Student: How can a binder cover a long, greasy stretch of helices while also accommodating the charged side chains scattered along it? That is the problem posed by this target, a signal transduction histidine kinase dimerisation/phosphoacceptor domain-containing protein from Desulfobotulus.

The target sequence is: MSRQALKERLASGLMKSEMISLAQSRFIARAGYEIRNPMNGIIGMSALLLSTDLDEDQLECVEFITMCAYELLDIVNCFNELIHQDFLSTKE

The starting minibinder, 94 residues long, is: NREERREQLLQYLKQGVLYVLGISYIQAQKEELEEKKKELEEFLEEDDDDDDDDELIKENIEQIDKDLKQLNKKEKKLVKAAKENLKEFKEFLR

Backbone model:
């Protein structure tokens, strides 16, 4: 980046907006495998348990664990979608 | 009752995920600020190309340092709140 381009970005205030956008992009890249991978693992193991011979109490527990994992994934996905929608708006 | 306990359990889990997401976002903000500070510092090291913009660059570096201090404080508060939420969750599971 040239000094003239840097000067224009500093004078216009675009540097702060660019830092916010890059921080959002960096967060999106990390959140996927740091949170979704363990949640998908929980869902996968719960599905295997559901295919076994479970009593009524065990079935109820596994179904609740599964529901919790899906609800937590929804939180992660909604947060990422909000940030992603902002990125798409700037990109057109 | 049983449904109320399950809802409370889910709320502890949701709050925990929100703390983790918030802390992760602050860390990403700090990393971007540190990278931009490094970029600005590289421009200051160019002695032969010193024009009138060096003071503007230094002012921006100072603002980045102030922003990093605020993010460090916010991160410490979130980590403390996350630890308290975890303690309450562990007691609830008893």
């Amino acid at each position: 980046m040239s000094r003239q381009a840097l000067k224009e970005r500093l004078a216009s205030g675009l540097m702060k907006s660019e830092m916010i956008s890059l921080a959002q992009s960096r967060f999106i890249a990390r959140a996927g495998y740091e949170i979704r991978n363990p949640m998908n693992g929980i869902i996968g193991m719960s599905a295997l348990l559901l295919s076994t011979d479970l009593d009524e109490d065990q079935l109820e527990c596994v179904e609740f664990i599964t529901m919790c994992a899906y609800e937590l994934l929804d939180i992660v996905n909604c947060f990422n979608e909000l940030i992603h929608q902002d990125f798409l708006s700037t990109k057109e | 009752n049983r449904e109320e306990r399950r809802e409370q359990l889910l709320q502890y889990l949701k709050q925990g995920v929100l703390y983790v997401l918030g802390i992760s976002y602050i860390q990403a903000q700090k990393e971007e600020l540190e990278e931009k500070k490094k970029e600005l510092e590289e421009f200051l090291e160019e002695d032969d190309d010193d024009d009138d913009d060096d003071e503007l660059i230094k002012e921006n570096i100072e603002q980045i340092d102030k922003d990093l201090k605020q993010l460090n404080k916010k991160e410490k508060k979130l980590v403390k709140a996350a630890k308290e939420n975890l303690k309450e969750f562990k007691e609830f599971l008893r």

Tutor: Every structure and outcome here is computed rather than measured. The binder's first helix runs along the site from target Glu60 and Phe64, past Ile75 and Phe27, to the target's N-terminus, where the second helix also makes contact. Each candidate makes substitutions in the best design so far.

Student: Does phenylalanine in place of binder Leu56 enhance predicted affinity?

Tutor: No, it is comparable. Leucine, on the second helix, rests against target Leu10, and the ring also reaches Lys7 and Ala11. The wider coverage brings no evident benefit, so leucine stays.

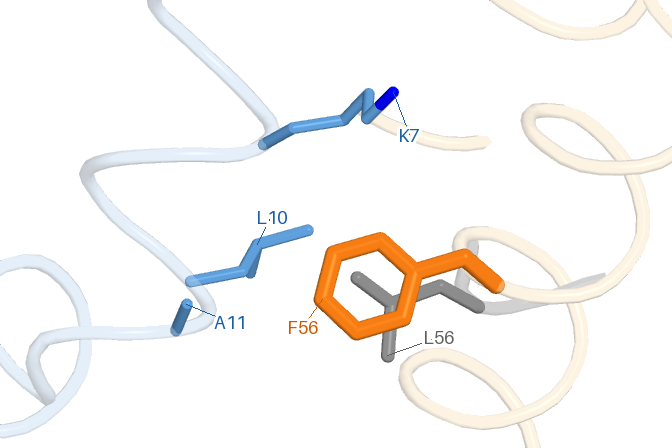
Phenylalanine (orange) in place of binder Leu56 (gray), with target Lys7, Leu10 and Ala11 (blue). Only one of the repeated predictions is pictured each time, with dashes for its possible hydrogen bonds; the text follows the consensus of the predictions, so the two can differ.

Student: In what direction, if any, would asparagine in place of Leu13, on the binder's first helix, move binding?

Tutor: Downward, by prediction. Leucine lies against target Cys68 and Leu72, whereas this candidate cannot be placed reliably on the target. A polar amide probably suits that nonpolar patch poorly, and leucine is kept.

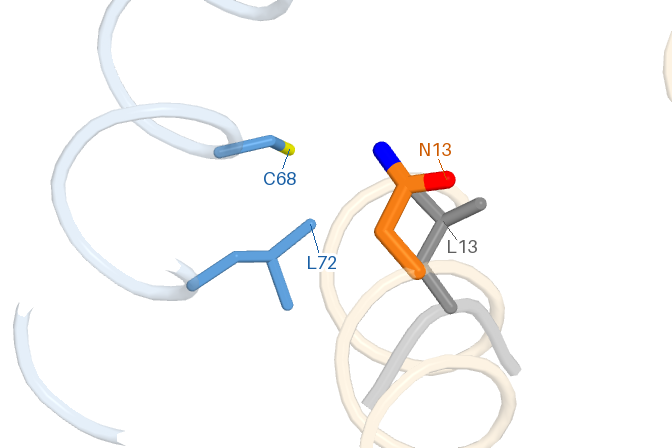
Asparagine in place of binder Leu13, with target Cys68 and Leu72.

Student: Is glutamine in place of binder Gly22 an improvement?

Tutor: Yes, a predicted improvement, and it carries forward. Glycine makes no consistent contact, while glutamine leans on target Phe79. Its methylene groups can cover part of the ring, and replacing flexible glycine may also steady the first helix.

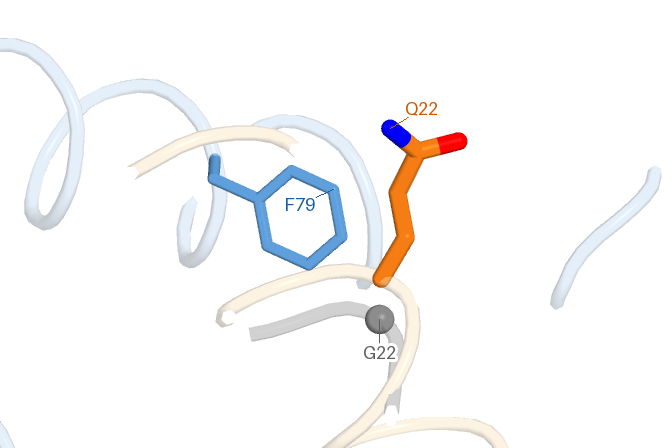
Glutamine in place of binder Gly22, with target Phe79.

Student: Will isoleucine in place of Leu9, together with phenylalanine in place of Lys14, let the binder engage more strongly?

Tutor: No, it is expected to bind far less strongly, and neither is kept. Leu9 normally touches target Phe64, while Lys14 forms a salt bridge with target Glu71 and lies against Ile75. This candidate's placement is too uncertain to describe new contacts. Losing the charge pair is a plausible cause, but either substitution could contribute.

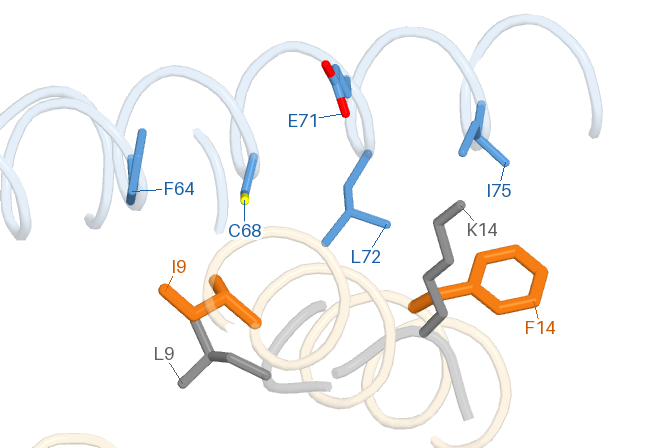
Isoleucine in place of binder Leu9 and phenylalanine in place of Lys14, with target Phe64, Cys68, Glu71, Leu72 and Ile75.

Student: Does methionine in place of binder Glu32 enhance affinity over the best design so far?

Tutor: No, computed affinity is comparable, so glutamate stays. Glutamate touches target Leu22 and Ala23 and pairs with Arg26, while methionine lies against target Met19 and Leu22. Binder Glu31 also stops packing against target Arg26, and binder Lys36 is no longer near the like charge of target Arg9. The gains and losses may cancel.

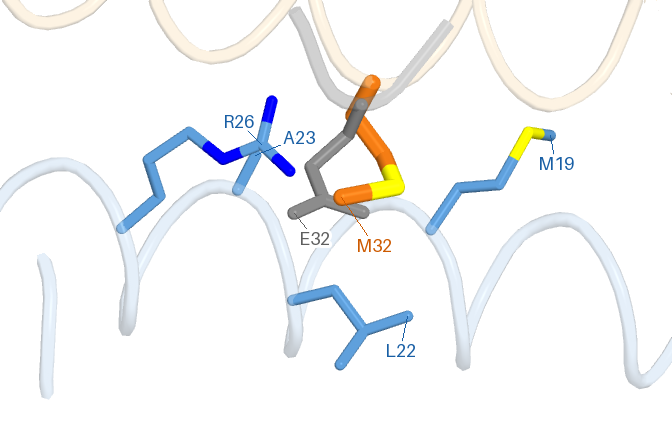
Methionine in place of binder Glu32, with target Met19, Leu22, Ala23 and Arg26.

Student: Which way, if any, would methionine in place of binder Val17 move binding?

Tutor: Upward in the prediction, so it is adopted. Valine reaches only target Leu72, while methionine also reaches Ile35, Ile75 and Val76. Its long, flexible side chain seems to fit this hydrophobic cluster better, even though binder Leu13 loses contact with target Leu72, and binder Leu21 with target Ile35.

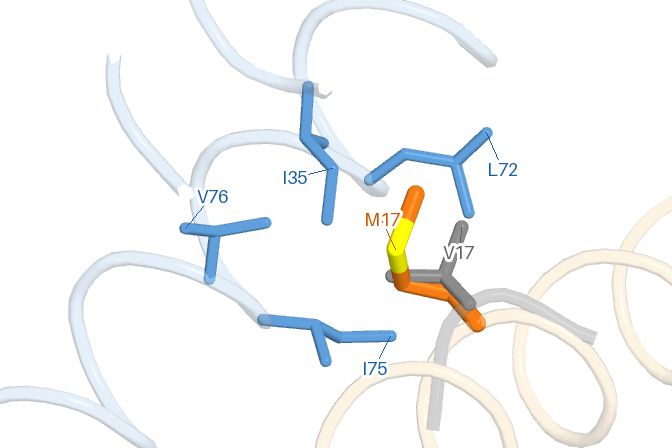
Methionine in place of binder Val17, with target Ile35, Leu72, Ile75 and Val76.

Student: Is the binder improved by glutamine in place of Arg6 together with valine in place of Glu32?

Tutor: Yes, modelled binding improves, and both carry forward. Glutamine rests on target Phe64, as arginine does. Valine gives up the salt bridge to target Arg26, but keeps Leu22 and Ala23 and adds Met19. A compact nonpolar group may suit that patch, although neither substitution can be credited alone.

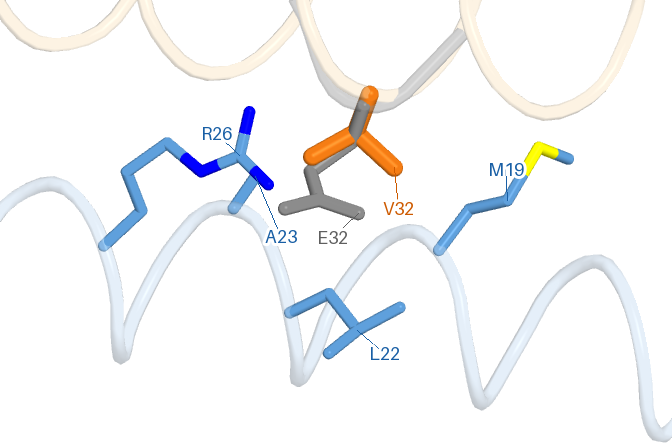
Valine in place of binder Glu32, with target Met19, Leu22, Ala23 and Arg26.

Student: Will isoleucine in place of Leu33 let the binder engage more strongly?

Tutor: No, about as strongly, by prediction. Both isomers touch target Met19, which appears indifferent to where the side chain branches. A salt bridge between binder Asp53 and target Arg3 disappears without evident cost. Leucine stays.

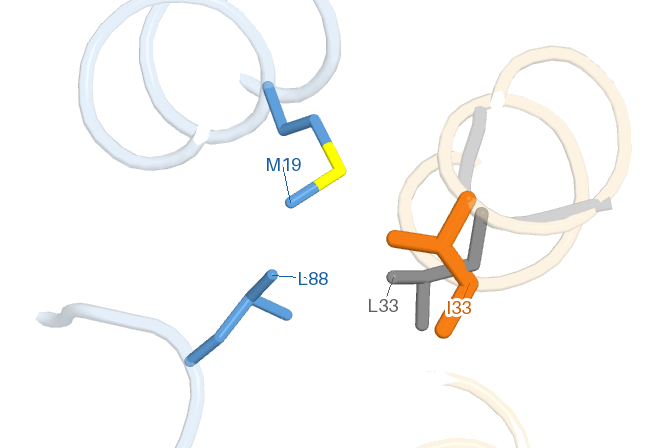
Isoleucine in place of binder Leu33, with target Met19 and Leu88.

Student: Does valine in place of binder Lys14 enhance affinity?

Tutor: No, predicted affinity is greatly diminished, so lysine stays. The salt bridge to target Glu71 and the contact with Ile75 vanish, and valine only grazes Leu72. Binder Leu21 and Gln22 also leave target Phe79, while new contacts form around target Ala31, Glu34 and Ile35. That suggests lysine helps hold the helix in position.

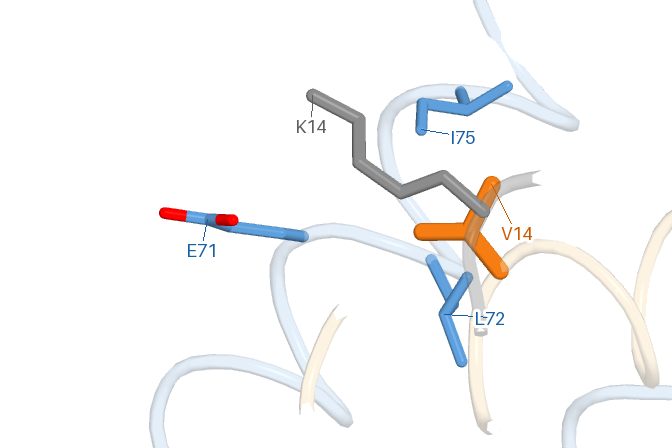
Valine in place of binder Lys14, with target Glu71, Leu72 and Ile75.

Student: In what direction, if any, would leucine in place of binder Ala28 move binding?

Tutor: Downward, as computed, and alanine is retained. Alanine sits against target Arg26 and Phe27, and leucine touches both plus Arg30. The contacts alone don't explain the decline, though the space may be too tight for leucine.

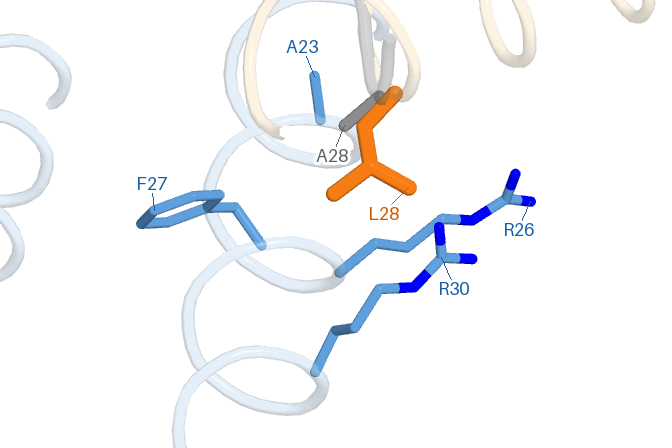
Leucine in place of binder Ala28, with target Ala23, Arg26, Phe27 and Arg30.

Student: Is tryptophan in place of binder Lys14 an improvement over the best design so far?

Tutor: No, it is predicted to be a large step backward and is dropped. Tryptophan meets target Leu72 instead of Glu71 and Ile75, and binder Met17 and Leu21 also lose target Ile75. Since small and bulky uncharged replacements both fare badly, lysine's charge and slender reach probably matter.

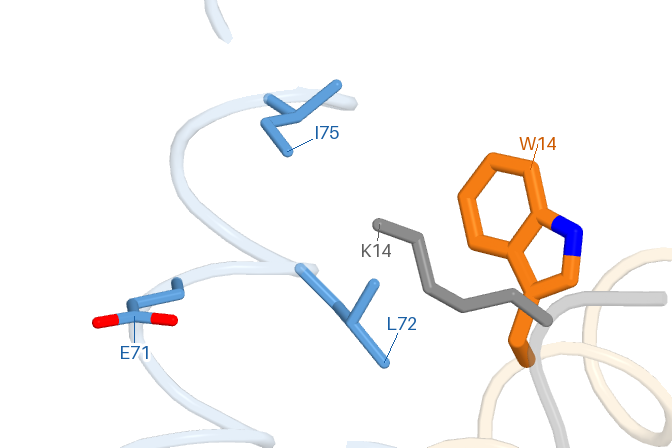
Tryptophan in place of binder Lys14, with target Glu71, Leu72 and Ile75.

Student: Will asparagine in place of Gln22, with valine in place of Glu31, let the binder engage more strongly?

Tutor: No, far less strongly in the prediction, so neither is adopted. Asparagine still touches target Phe79. Valine merely rests against target Arg26, where glutamate forms salt bridges with both Arg26 and Arg30. Losing those is the likelier cause, but the shorter amide may share the blame.

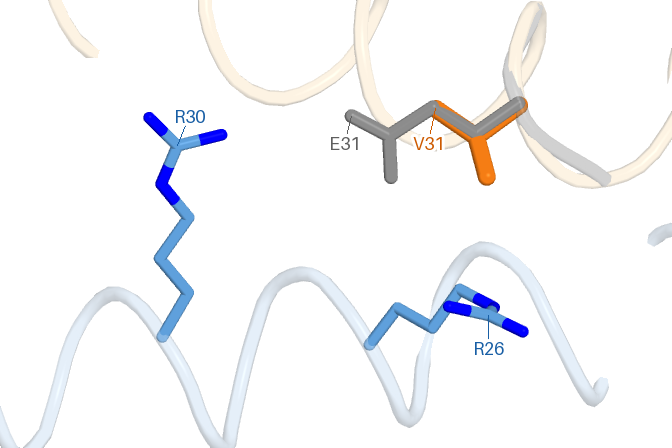
Valine in place of binder Glu31, with target Arg26 and Arg30.

Student: Does asparagine in place of binder Arg2 enhance affinity?

Tutor: No, expected affinity is comparable, and arginine stays. Here at the start of the first helix, a salt bridge to target Glu60 becomes a hydrogen bond. A neutral polar partner apparently serves about as well as a charged one.

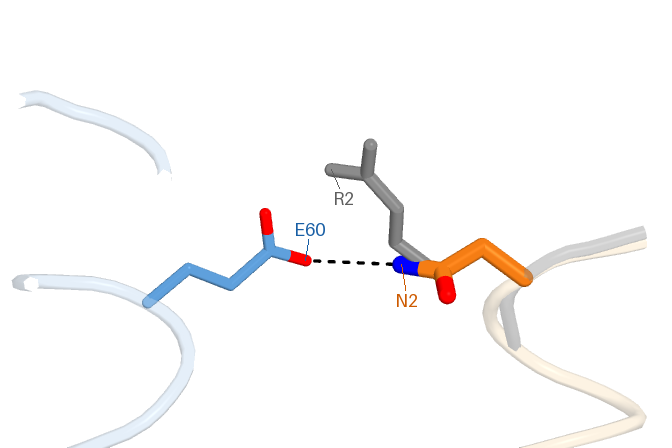
Asparagine in place of binder Arg2, with target Glu60.

Student: Which way, if any, would valine in place of binder Gln6 move binding?

Tutor: Downward, by prediction, so glutamine remains. Both touch target Phe64, so the contacts offer no explanation. Valine branches close to the backbone and favors helices less than glutamine or arginine does, which might matter here.

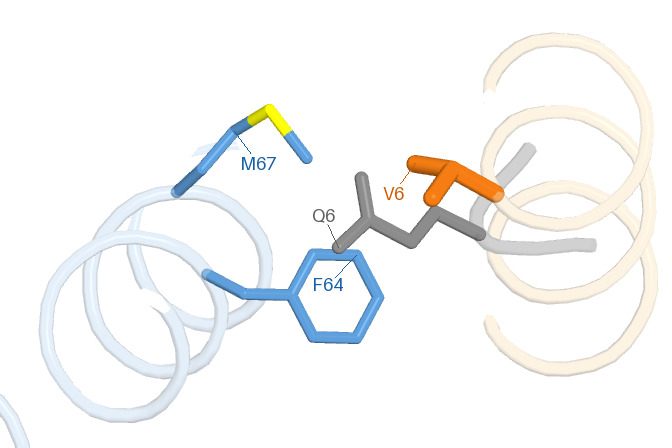
Valine in place of binder Gln6, with target Phe64 and Met67.

Student: Is lysine in place of binder Phe43 an improvement?

Tutor: No, modelled binding is on par, and phenylalanine stays. The ring lies against target Met1, Arg3 and Leu6. Lysine keeps the Leu6 contact and a backbone hydrogen bond to Arg3, and adds a hydrogen bond to the backbone of Met1. Polar contact may make up for the lost packing.

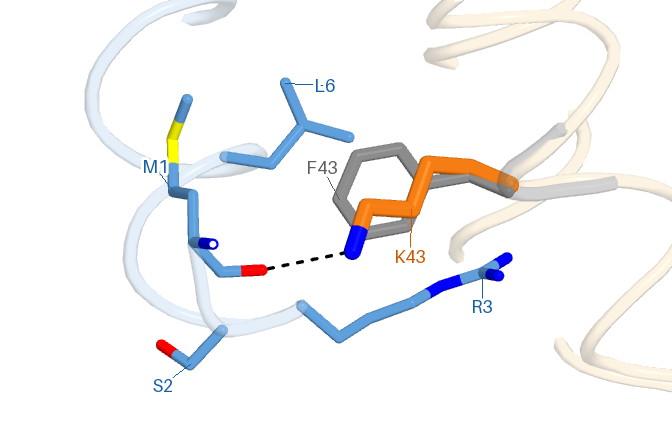
Lysine in place of binder Phe43, with target Met1, Ser2, Arg3 and Leu6.

Student: Will methionine in place of Ser24 let the binder engage more strongly?

Tutor: Yes, more strongly, as computed, and it carries forward. Serine, midway along the first helix, touches only target Phe27. Methionine also reaches Arg30, Ala31 and Ile35, probably burying nonpolar surface beyond serine's reach.

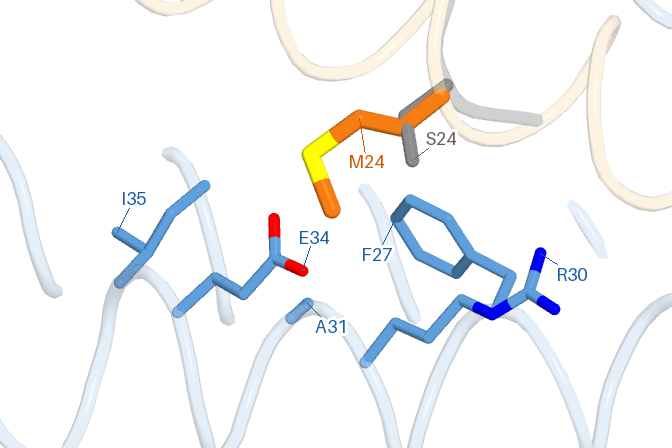
Methionine in place of binder Ser24, with target Phe27, Arg30, Ala31, Glu34 and Ile35.

Student: Does alanine in place of binder Met24 enhance affinity?

Tutor: No, predicted affinity is diminished, so methionine stays. Contact shrinks back to target Phe27 alone. This suggests that methionine's advantage comes from its reach, beyond simply removing serine's hydroxyl.

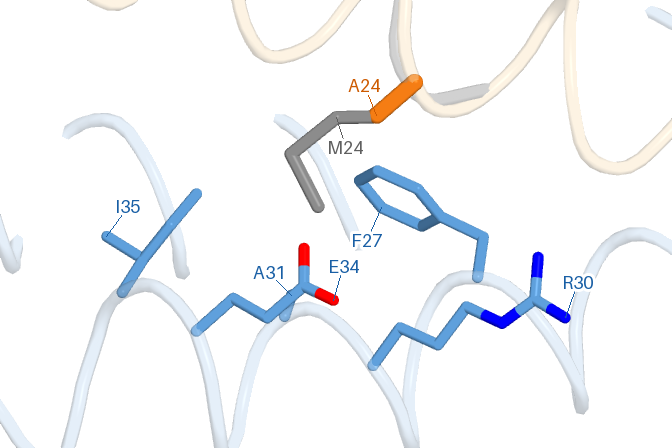
Alanine in place of binder Met24, with target Phe27, Arg30, Ala31, Glu34 and Ile35.

Student: Which design is best overall?

Tutor: The one with glutamine in place of Arg6 and of Gly22, methionine in place of Val17 and of Ser24, and valine in place of Glu32. It is predicted to bind far better than the start, with a confidently modelled interface.

Its sequence is: NREERQEQLLQYLKQGMLYVLQIMYIQAQKEVLEEKKKELEEFLEEDDDDDDDDELIKENIEQIDKDLKQLNKKEKKLVKAAKENLKEFKEFLR

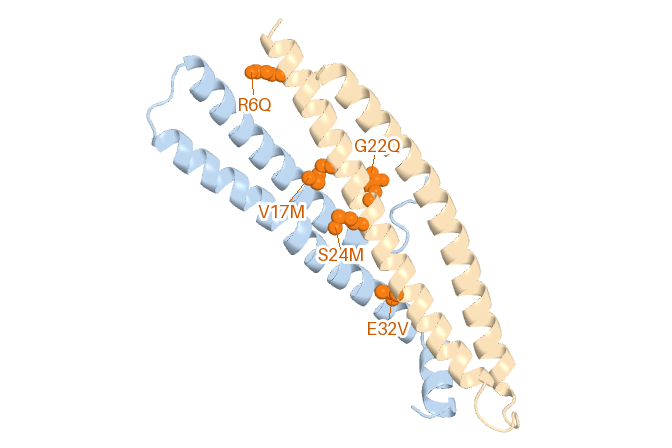
The whole final complex, with the target pale blue, the binder pale orange and the side chains that differ from the start as orange spheres.

Student: What does this target want from a binder?

Tutor: The predictions favor a long helix with a nonpolar face and well-placed charges. Binder positions 17 and 24 favor long, flexible hydrophobic side chains that reach target Ile35 and its surroundings. Binder Leu13, Leu21 and Tyr25 extend that face, and glutamine at 22 does better than glycine beside target Phe79. Binder Gln6 and Val32 are favored as a pair.

Among the charges, the strongest case is for binder Lys14 opposite target Glu71. Binder Glu31 opposite target Arg26 and Arg30 probably matters too, though its effect is not isolated. Binder positions 2, 33, 43 and 56 accept the alternatives tried without gain. On the binder, the predictions argue against hydrophobic replacements at 14, a small polar residue at 13, valine at 6, a short side chain at 24 and extra bulk at 28.